One aspartate, set in a helix beside an exposed strand, is the most distinctive residue at this site: polar side chains of the starting binder cluster around it. The target is a bacterial methyltransferase domain-containing protein, possibly a single domain of it, and the binder is a 76-residue minibinder.

Target sequence: MSVKESYDRVAGVYTETFFHELERKPFDRELLDRFAREVAGRGPVCDMGCGPGHVAAYLASRGVEALGVDLSPEMVAHAQRLSPGIPFRQGDMLSLDVGDGAWAGIAAFYSIIHVGRQDVVRALRELRRALRDGGALLLGFHGGQEVVHLDSWWEQPVSVDFTFFEPDEMTGYLKTAGFAVEESLARPPYAFEHQTRRVYILARKITP

Starting binder: MERIDLADRFELEIDGGWIYFRYISSNGNTHKELLADADDLIDYITTKKVLDLEDEEDRELAASFYEAVKEVMESL

Folding the sequences together gives this model.
């Protein structure tokens, strides 16, 4: 069972659980406000691994030309329904159907965690290719060294790996892929979240 | 924004009401950890082995970092 199929199975419950989550995450909203100020007016900005599209919707509310991409067609359907003014489409971070330099920015919240360590640099290079010169990447993930496998989620059968990364480890992958890291921030989890440290890295495309 | 030196490679950063433990890793990368309280700092230091609390000098550093965070939070 693939990550795509797993998320298709839980897309409805995932949407109900998480679509409004930013309302309870003041740190994340402040970080997204900073990102929005940096990228607004510079072109399209992608919510990569958008799920129900709530990050894209938030960025749009801050004046950003937002769009979303998710591996799961069922997630895309929910995102389109919930935010009909925002374009959403199915896509794979490892091989995007988009031209070079198409996007001014990418926000990838908790989507890189489904990319195995052996493929992270390749994924980041694909994101870099999609970014314009000077384009910005805001990456969010779980802090740690573990790979956690989930066989059941909301009592649905799934098969999903969650790869946790240390901040210094991800900084290394970003530099190798051709990004300059501008900010590396971590916070403790809120009480209502899974109890992992939450890491956010702001990075910038390096152009030779 | 305000930065308070704690020791070599270690600072507190105060920005918009957020208090960060700011440090430079052995690979030369800068990271910031948001602190909820002074105990959060000790938990982070221990869990991520930022300091070795079996070493006396590092225990003294951790104690001084703890007190610095408490002072900053009491002033807010």
């Amino acid at each position: 069972m693939s990550v795509k199929e797993s998320y298709d199975r839980v897309a409805g419950v995932y949407t109900e659980t998480f679509f409004h989550e930013l309302e309870r995450k003041p740190f994340d909203r402040e970080l997204l406000d900073r990102f929005a100020r940096e990228v607004a007016g510079r072109g399209p900005v992608c919510d990569m691994g958008c799920g129900p599209g709530h990050v894209a919707a938030y960025l749009a509310s801050r004046g950003v030309e937002a769009l979303g991409v998710d591996l799961s067609p069922e997630m895309v359907a929910h995102a389109q329904r919930l935010s009909p003014g925002i374009p959403f489409r199915q896509g794979d971070m490892l091989s995007l159907d988009v031209g070079d330099g198409a996007w001014a920015g990418i926000a990838a919240f908790y989507s890189i965690i489904h990319v195995g360590r052996q493929d992270v640099v390749r994924a980041l290079r694909e994101l870099r290719r999609a970014l314009r010169d000077g384009g910005a990447l805001l990456l969010g993930f779980h802090g740690g060294q573990e790979v956690v496998h989930l066989d059941s989620w909301w009592e649905q059968p799934v098969s999903v790996d969650f790869t946790f990364f240390e901040p210094d480890e991800m900084t290394g992958y970003l530099k190798t892929a051709g990004f300059a890291v501008e900010e590396s921030l971590a916070r403790p989890p809120y009480a209502f979240e899974h109890q992992t440290r939450r890491v956010y890295i702001l990075a910038r495309k390096i152009t030779p | 924004m305000e930065r308070i030196d704690l020791a070599d490679r270690f600072e507190l950063e105060i920005d918009g009401g957020w208090i960060y433990f700011r440090y430079i890793s052995s690979n030369g990368n800068t990271h910031k950890e948001l602190l909820a309280d002074a105990d959060d700092l000790i938990d982070y230091i221990t869990t991520k082995k930022v300091l070795d609390l079996e070493d006396e000098e590092d225990r003294e550093l951790a104690a001084s970092f703890y007190e610095a965070v408490k002072e900053v939070m009491e002033s807010l």

All structures and binding effects here come from a computer model, and none has been measured.

The aspartate is target D168. Beside it, the binder's fourth strand pairs with the target's strand at S184 and A186, while its third strand reaches F27 and E30 and its first helix faces R197 and E166. Each step applies one or two mutations to the reference, the best design so far.

## Step 1: position 32

Binder K32 forms a salt bridge with target E183, rests against L185, and makes backbone hydrogen bonds to S184 and A186. What happens with K to L at position 32?

Predicted affinity falls. Leucine keeps the backbone bonds but loses both side-chain contacts. The pose shifts, with binder W18 leaving target E30 for R187, P188 and Y190. The lysine probably helps hold the paired strands in place.

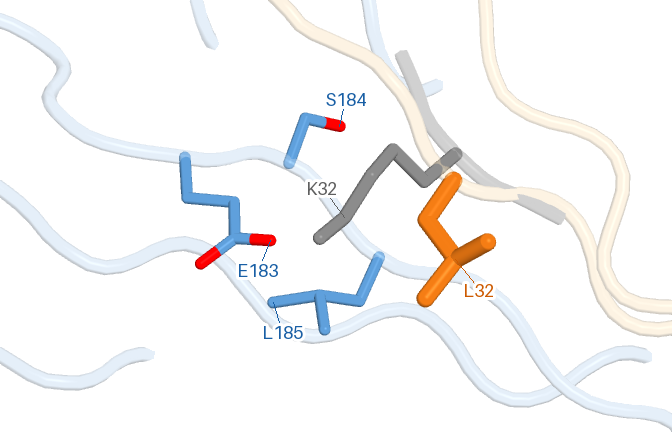
K to L at position 32 beside target E183, S184 and L185, with the old side chain gray, the new one orange and target residues blue. Only one of the repeated predictions is pictured each time, with dashes for its possible hydrogen bonds; the text counts only contacts that most of the models share.

## Step 2: position 34

Binder L34 nestles against target F27, R187 and P188, and its backbone bonds to A186. How does L to I at position 34 fare?

Predicted affinity falls sharply, and the model cannot place the binder with confidence. Isoleucine is equally hydrophobic but branches closer to the backbone, so shape may be what matters here.

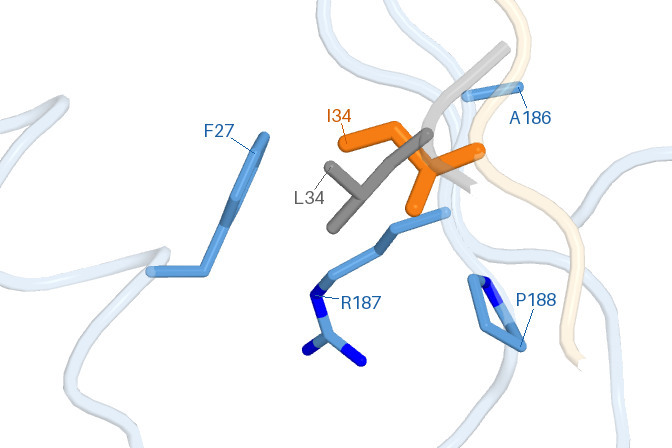
L to I at position 34, with target F27, A186, R187 and P188.

## Step 3: position 27

From a loop, binder N27 hydrogen-bonds to target D168. What does N to L at position 27 do?

Predicted affinity holds about level, so the reference stays. Leucine leans against D168 without the hydrogen bond. That bond seems dispensable, perhaps because binder S25, N29 and H31 still engage the aspartate.

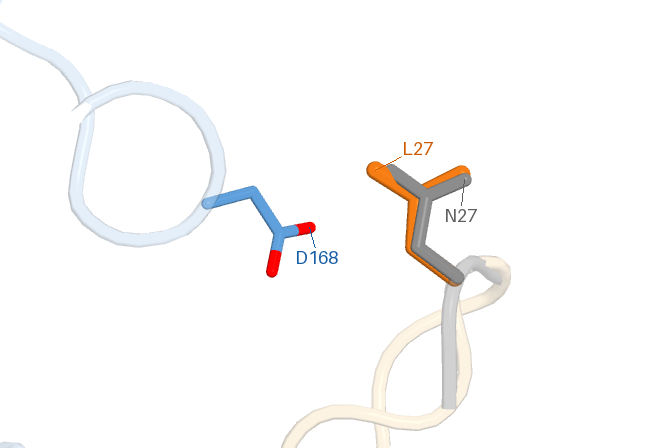
N to L at position 27, with target D168.

## Step 4: positions 33 and 34

Binder E33 forms a salt bridge with target R197, and L34 sits against F27, R187 and P188. What comes of E to D at position 33 with L to F at position 34?

The result is a large fall in predicted affinity, with no reliable pose. Aspartate shortens the acid's reach and phenylalanine adds bulk. Step 2 makes position 34 a suspect, but either mutation could be responsible.

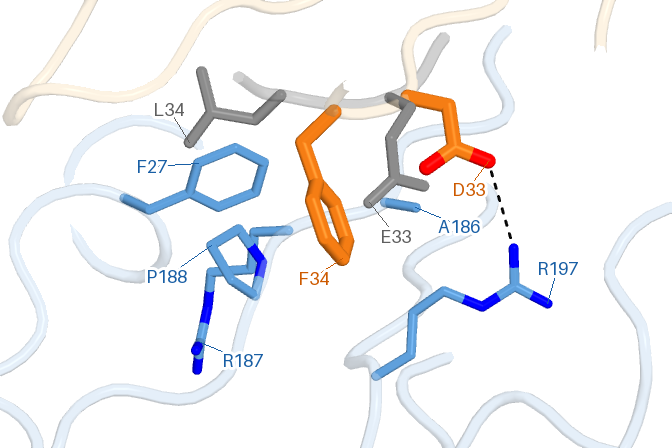
E to D at position 33 and L to F at position 34, with target F27, A186, R187, P188 and R197.

## Step 5: positions 33 and 48

Binder E33 and K48 form salt bridges with target R197 and E166, respectively. What follows from E to A at position 33 and K to A at position 48?

Predicted affinity rises greatly, and this design becomes the reference, carrying both alanines forward. A33 just grazes target A186, and A48 grazes E166 and R197. Binder D40 gives up its own salt bridge with R197 and settles against P188, while T47 gains a hydrogen bond to R197.

Exposed salt bridges often contribute little, since charged groups must shed water to pair. Shorter side chains may also let the binder's helix sit more comfortably. Neither mutation can be credited alone.

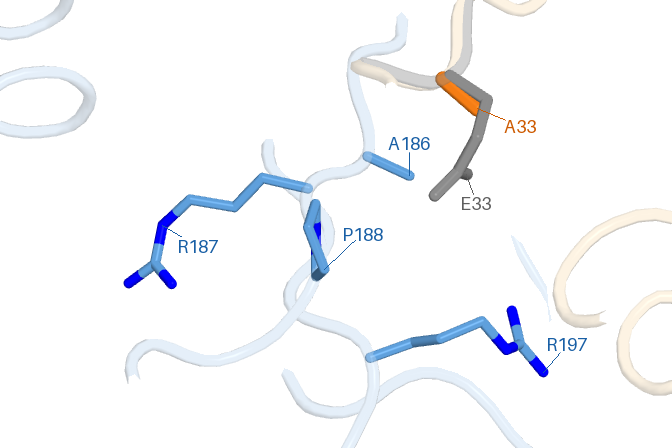
E to A at position 33, with target A186, R187, P188 and R197.

## Step 6: positions 25 and 29

Binder S25 and N29 both hydrogen-bond to target D168, and N29 also bonds to K175 and touches T171. How does the design respond to S to D at position 25 and N to I at position 29?

Predicted affinity falls steeply. D25 finds no stable partner, I29 moves to target V181 and E183, and binder N27 also lets go of D168. New backbone bonds from binder T30 to E182 and S184 suggest that the strand pairing has rearranged. An acid and a hydrocarbon are probably poor replacements for donors facing an aspartate.

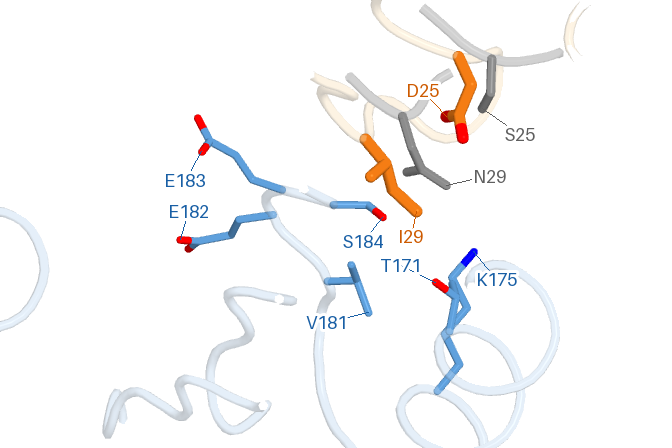
N to I at position 29 and S to D at position 25, with the old binder laid onto the new pose, near target T171, K175 and V181 to S184.

## Step 7: positions 25 and 49

Binder S25 bonds to target D168, and in the reference, the loop residue K49 hydrogen-bonds to Q145. What about S to A at position 25 with K to P at position 49?

This pair makes predicted affinity fall. A25 only brushes D168, P49 lies against E166, and binder L34 loses contact with P188. Each mutation removes a hydrogen bond, and proline also restricts the backbone, so the cost could come from either.

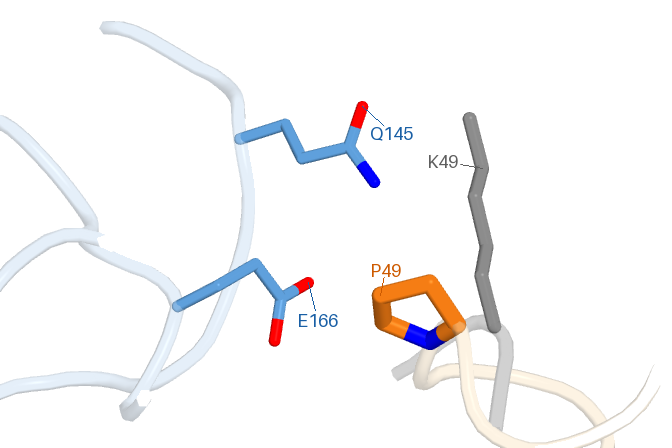
K to P at position 49, with target Q145 and E166.

## Step 8: positions 31 and 32

Binder H31 fits against target P167 and hydrogen-bonds to D168 and S184, while K32 pairs with E183. Where do H to R at position 31 and K to S at position 32 lead?

Predicted affinity falls a long way, and the binder's placement becomes uncertain. Arginine could complement D168 in charge, but may not fit where the compact ring did. Serine also gives up the salt bridge, so the causes cannot be separated.

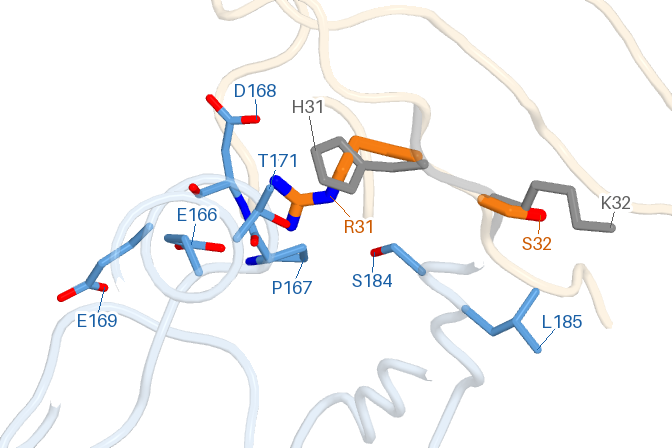
H to R at position 31 and K to S at position 32, laid onto the earlier pose, with target E166 to E169, T171, S184 and L185.

## Step 9: positions 18 and 60

Binder W18 lies against target F27 and hydrogen-bonds to E30, whereas E60 has no lasting target contact. What is the effect of W to R at position 18 and E to R at position 60?

Predicted affinity is essentially unchanged, and neither mutation is kept. R18 forms a salt bridge with E30, and R60 stays out of contact. Binder Y20 loses F27, while D40 and D43 pair with R197. New charge pairs may roughly offset the lost aromatic packing.

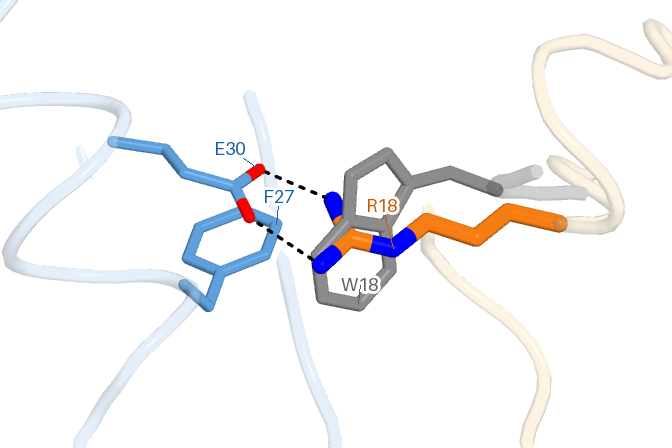
W to R at position 18, with target F27 and E30.

## Step 10: position 33

Binder A33 makes only glancing contact with target A186. What does A to R at position 33 bring?

Predicted affinity falls heavily, and no trustworthy pose emerges. A long, positive side chain may crowd this spot and repel target R197, which the original glutamate attracted.

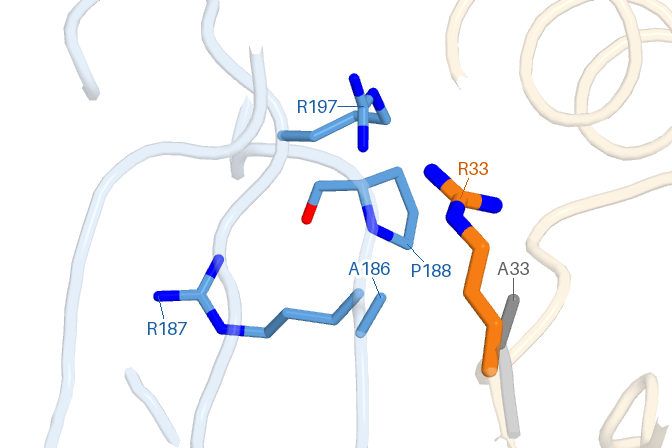
A to R at position 33, laid onto the earlier pose, with target A186, R187, P188 and R197.

## Step 11: position 18

Binder W18 contacts target F27 and E30. How does W to R at position 18 behave alone?

Again predicted affinity hardly moves, and the reference stands. The salt bridge to E30 and the other rearrangements of step 9 recur, so the mutation at position 60 was apparently a bystander. Tryptophan and arginine can both donate a hydrogen bond to glutamate, which may explain why either serves.

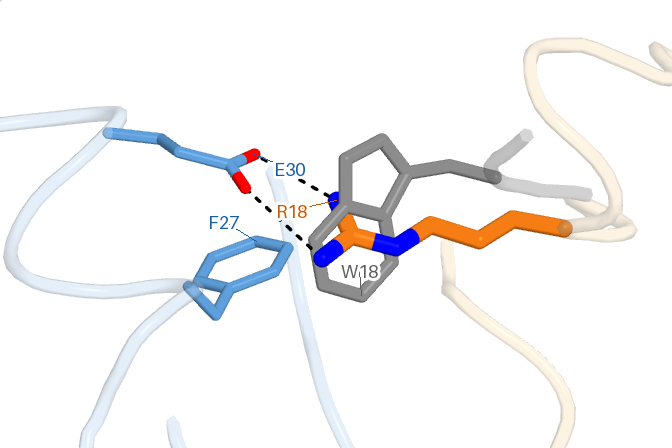
W to R at position 18 alone, with target F27 and E30.

## Step 12: positions 26 and 49

Binder S26 has no consistent target contact, and K49 bonds to target Q145. What results from S to K at position 26 and K to R at position 49?

Predicted affinity stays about the same, and the pair is set aside. K26 finds no partner, while R49 preserves the bond to Q145, as another long donor might be expected to. Binder W18 loses its hydrogen bond to E30 at no evident net cost.

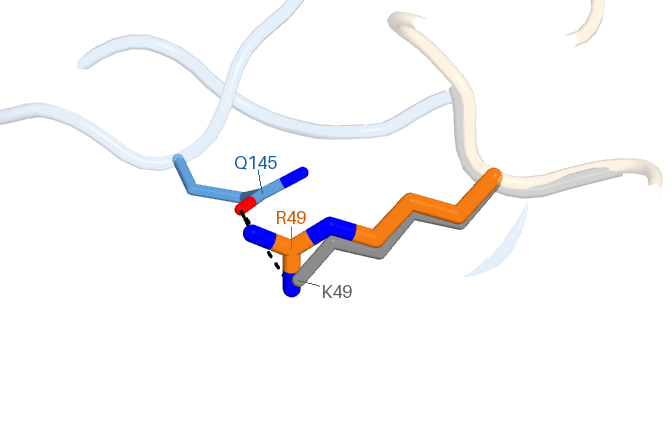
K to R at position 49, with target Q145.

## Step 13: positions 29 and 32

Binder N29 bonds to target D168 and K175, and K32 pairs with E183. What happens with N to D at position 29 and K to Q at position 32?

Predicted affinity falls dramatically. D29 gains a salt bridge with K175 and a hydrogen bond to T171, but puts negative charge next to D168. Q32 keeps the backbone bonds and the L185 contact without the salt bridge, and binder W18 and Y20 both leave F27. Repulsion and the lost charge pair may each contribute.

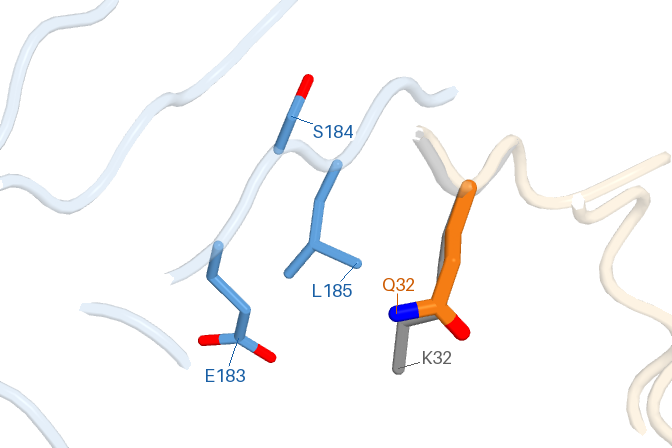
K to Q at position 32, with target E183, S184 and L185.

## Step 14: positions 29 and 48

Binder N29 links target D168 and K175, while A48 lightly touches E166 and R197. How do N to I at position 29 and A to T at position 48 turn out?

Predicted affinity falls. I29 rests against T171, K175 and V181, and T48 against P167, but binder S25 and N27 both lose their bonds to D168. The echo of step 6 suggests that asparagine helps organize this polar cluster, though isoleucine is never tested alone.

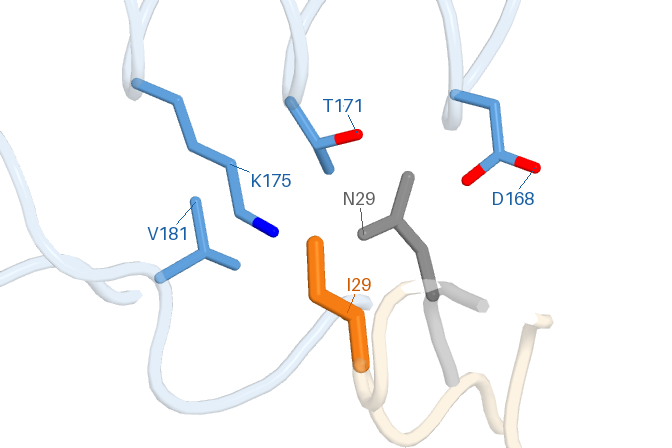
N to I at position 29, with target D168, T171, K175 and V181.

## Step 15: position 49

Binder K49 hydrogen-bonds to target Q145. What does K to R at position 49 do by itself?

There is no appreciable change in predicted affinity, so lysine stays. Arginine makes the same bond, suggesting that either donor suits Q145. Comparison with step 12 implies that lysine at position 26 matters little.

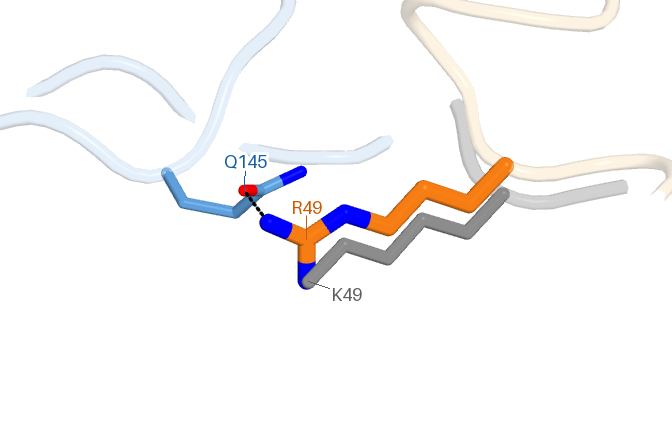
K to R at position 49 alone, with target Q145.

## Step 16: position 36

Binder A36 sits in a loop with no regular target contact. What comes of A to N at position 36?

Predicted affinity rises, and the mutation joins the reference. N36 only skims target P188, too little to explain the gain. Asparagine often suits turns and might steady the loop following L34, but that is conjecture.

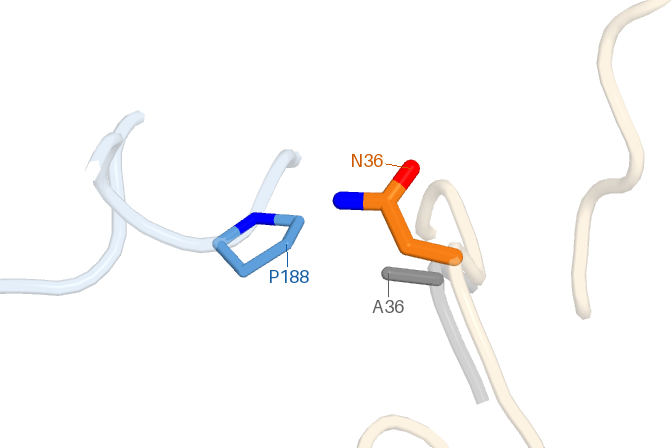
A to N at position 36, with target P188.

## Step 17: position 33

Binder A33 is in faint contact with target A186. How does A to V at position 33 compare?

Predicted affinity remains level, and alanine is retained. Valine makes fuller contact with A186, but binder Y44 loses its own contact there, so one may simply replace the other.

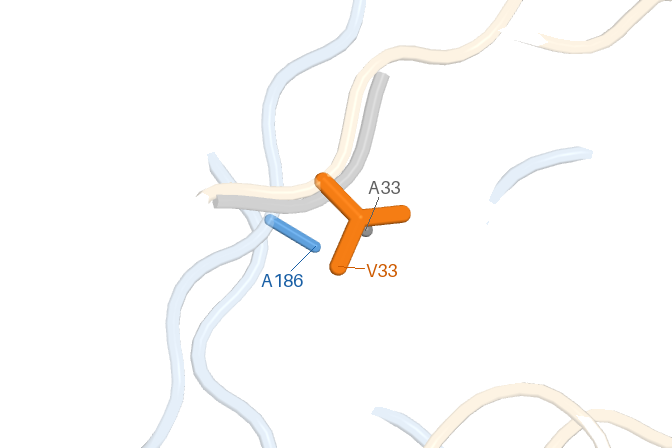
A to V at position 33, with target A186.

## Step 18: positions 9 and 73

Neither binder R9, in a loop, nor M73, in the second helix, makes sustained contact with the target. What follows from R to G at position 9 and M to F at position 73?

Predicted affinity scarcely changes, and neither is adopted. Both new residues also stay off the interface, which probably explains the lack of effect.

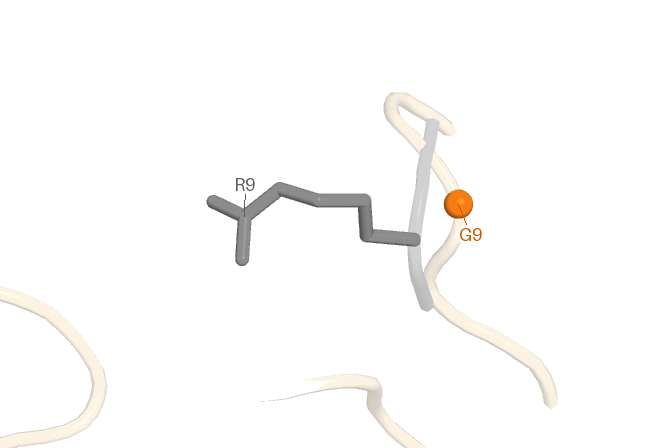
R to G at position 9, with no target residue near enough to draw.

## What the target asks of a binder

The best design is the reference from step 16, with E to A at position 33, A to N at position 36 and K to A at position 48. Its modelled interface is confident, and its predicted affinity is far above that of the start.

Final binder: MERIDLADRFELEIDGGWIYFRYISSNGNTHKALLNDADDLIDYITTAKVLDLEDEEDRELAASFYEAVKEVMESL

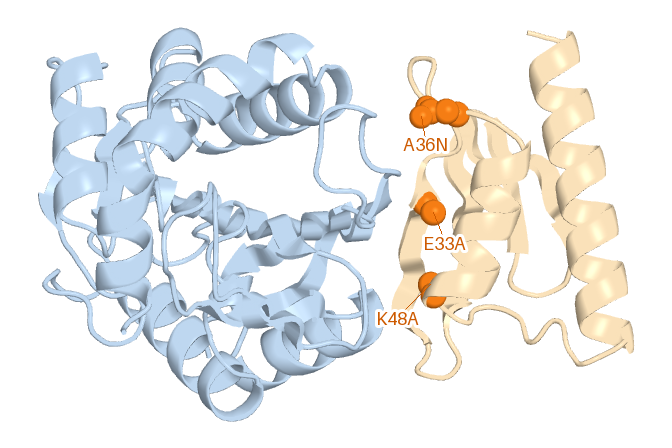
The final complex, with the target pale blue, the binder pale orange and side chains that differ from the start as orange spheres.

The predictions favor a binder strand paired with target S184 and A186. Along it, they favor lysine at position 32 for E183, and leucine at position 34 against F27, R187 and P188, where even isoleucine fares badly.

Around target D168, they favor compact hydrogen-bond donors at binder S25, N29 and H31, though these were only changed alongside other mutations. Position 27 tolerates leucine. Binder W18 and Y20 cover target F27, with arginine an even trade at position 18, and either lysine or arginine at position 49 serves Q145.

Near target R197 and E166, the predictions prefer alanines at positions 33 and 48, taken together, to the original salt bridges. Valine also fits at position 33, and asparagine is favored in the loop at position 36. They argue against arginine at position 33, added acids beside D168, and giving up the charge pair with E183.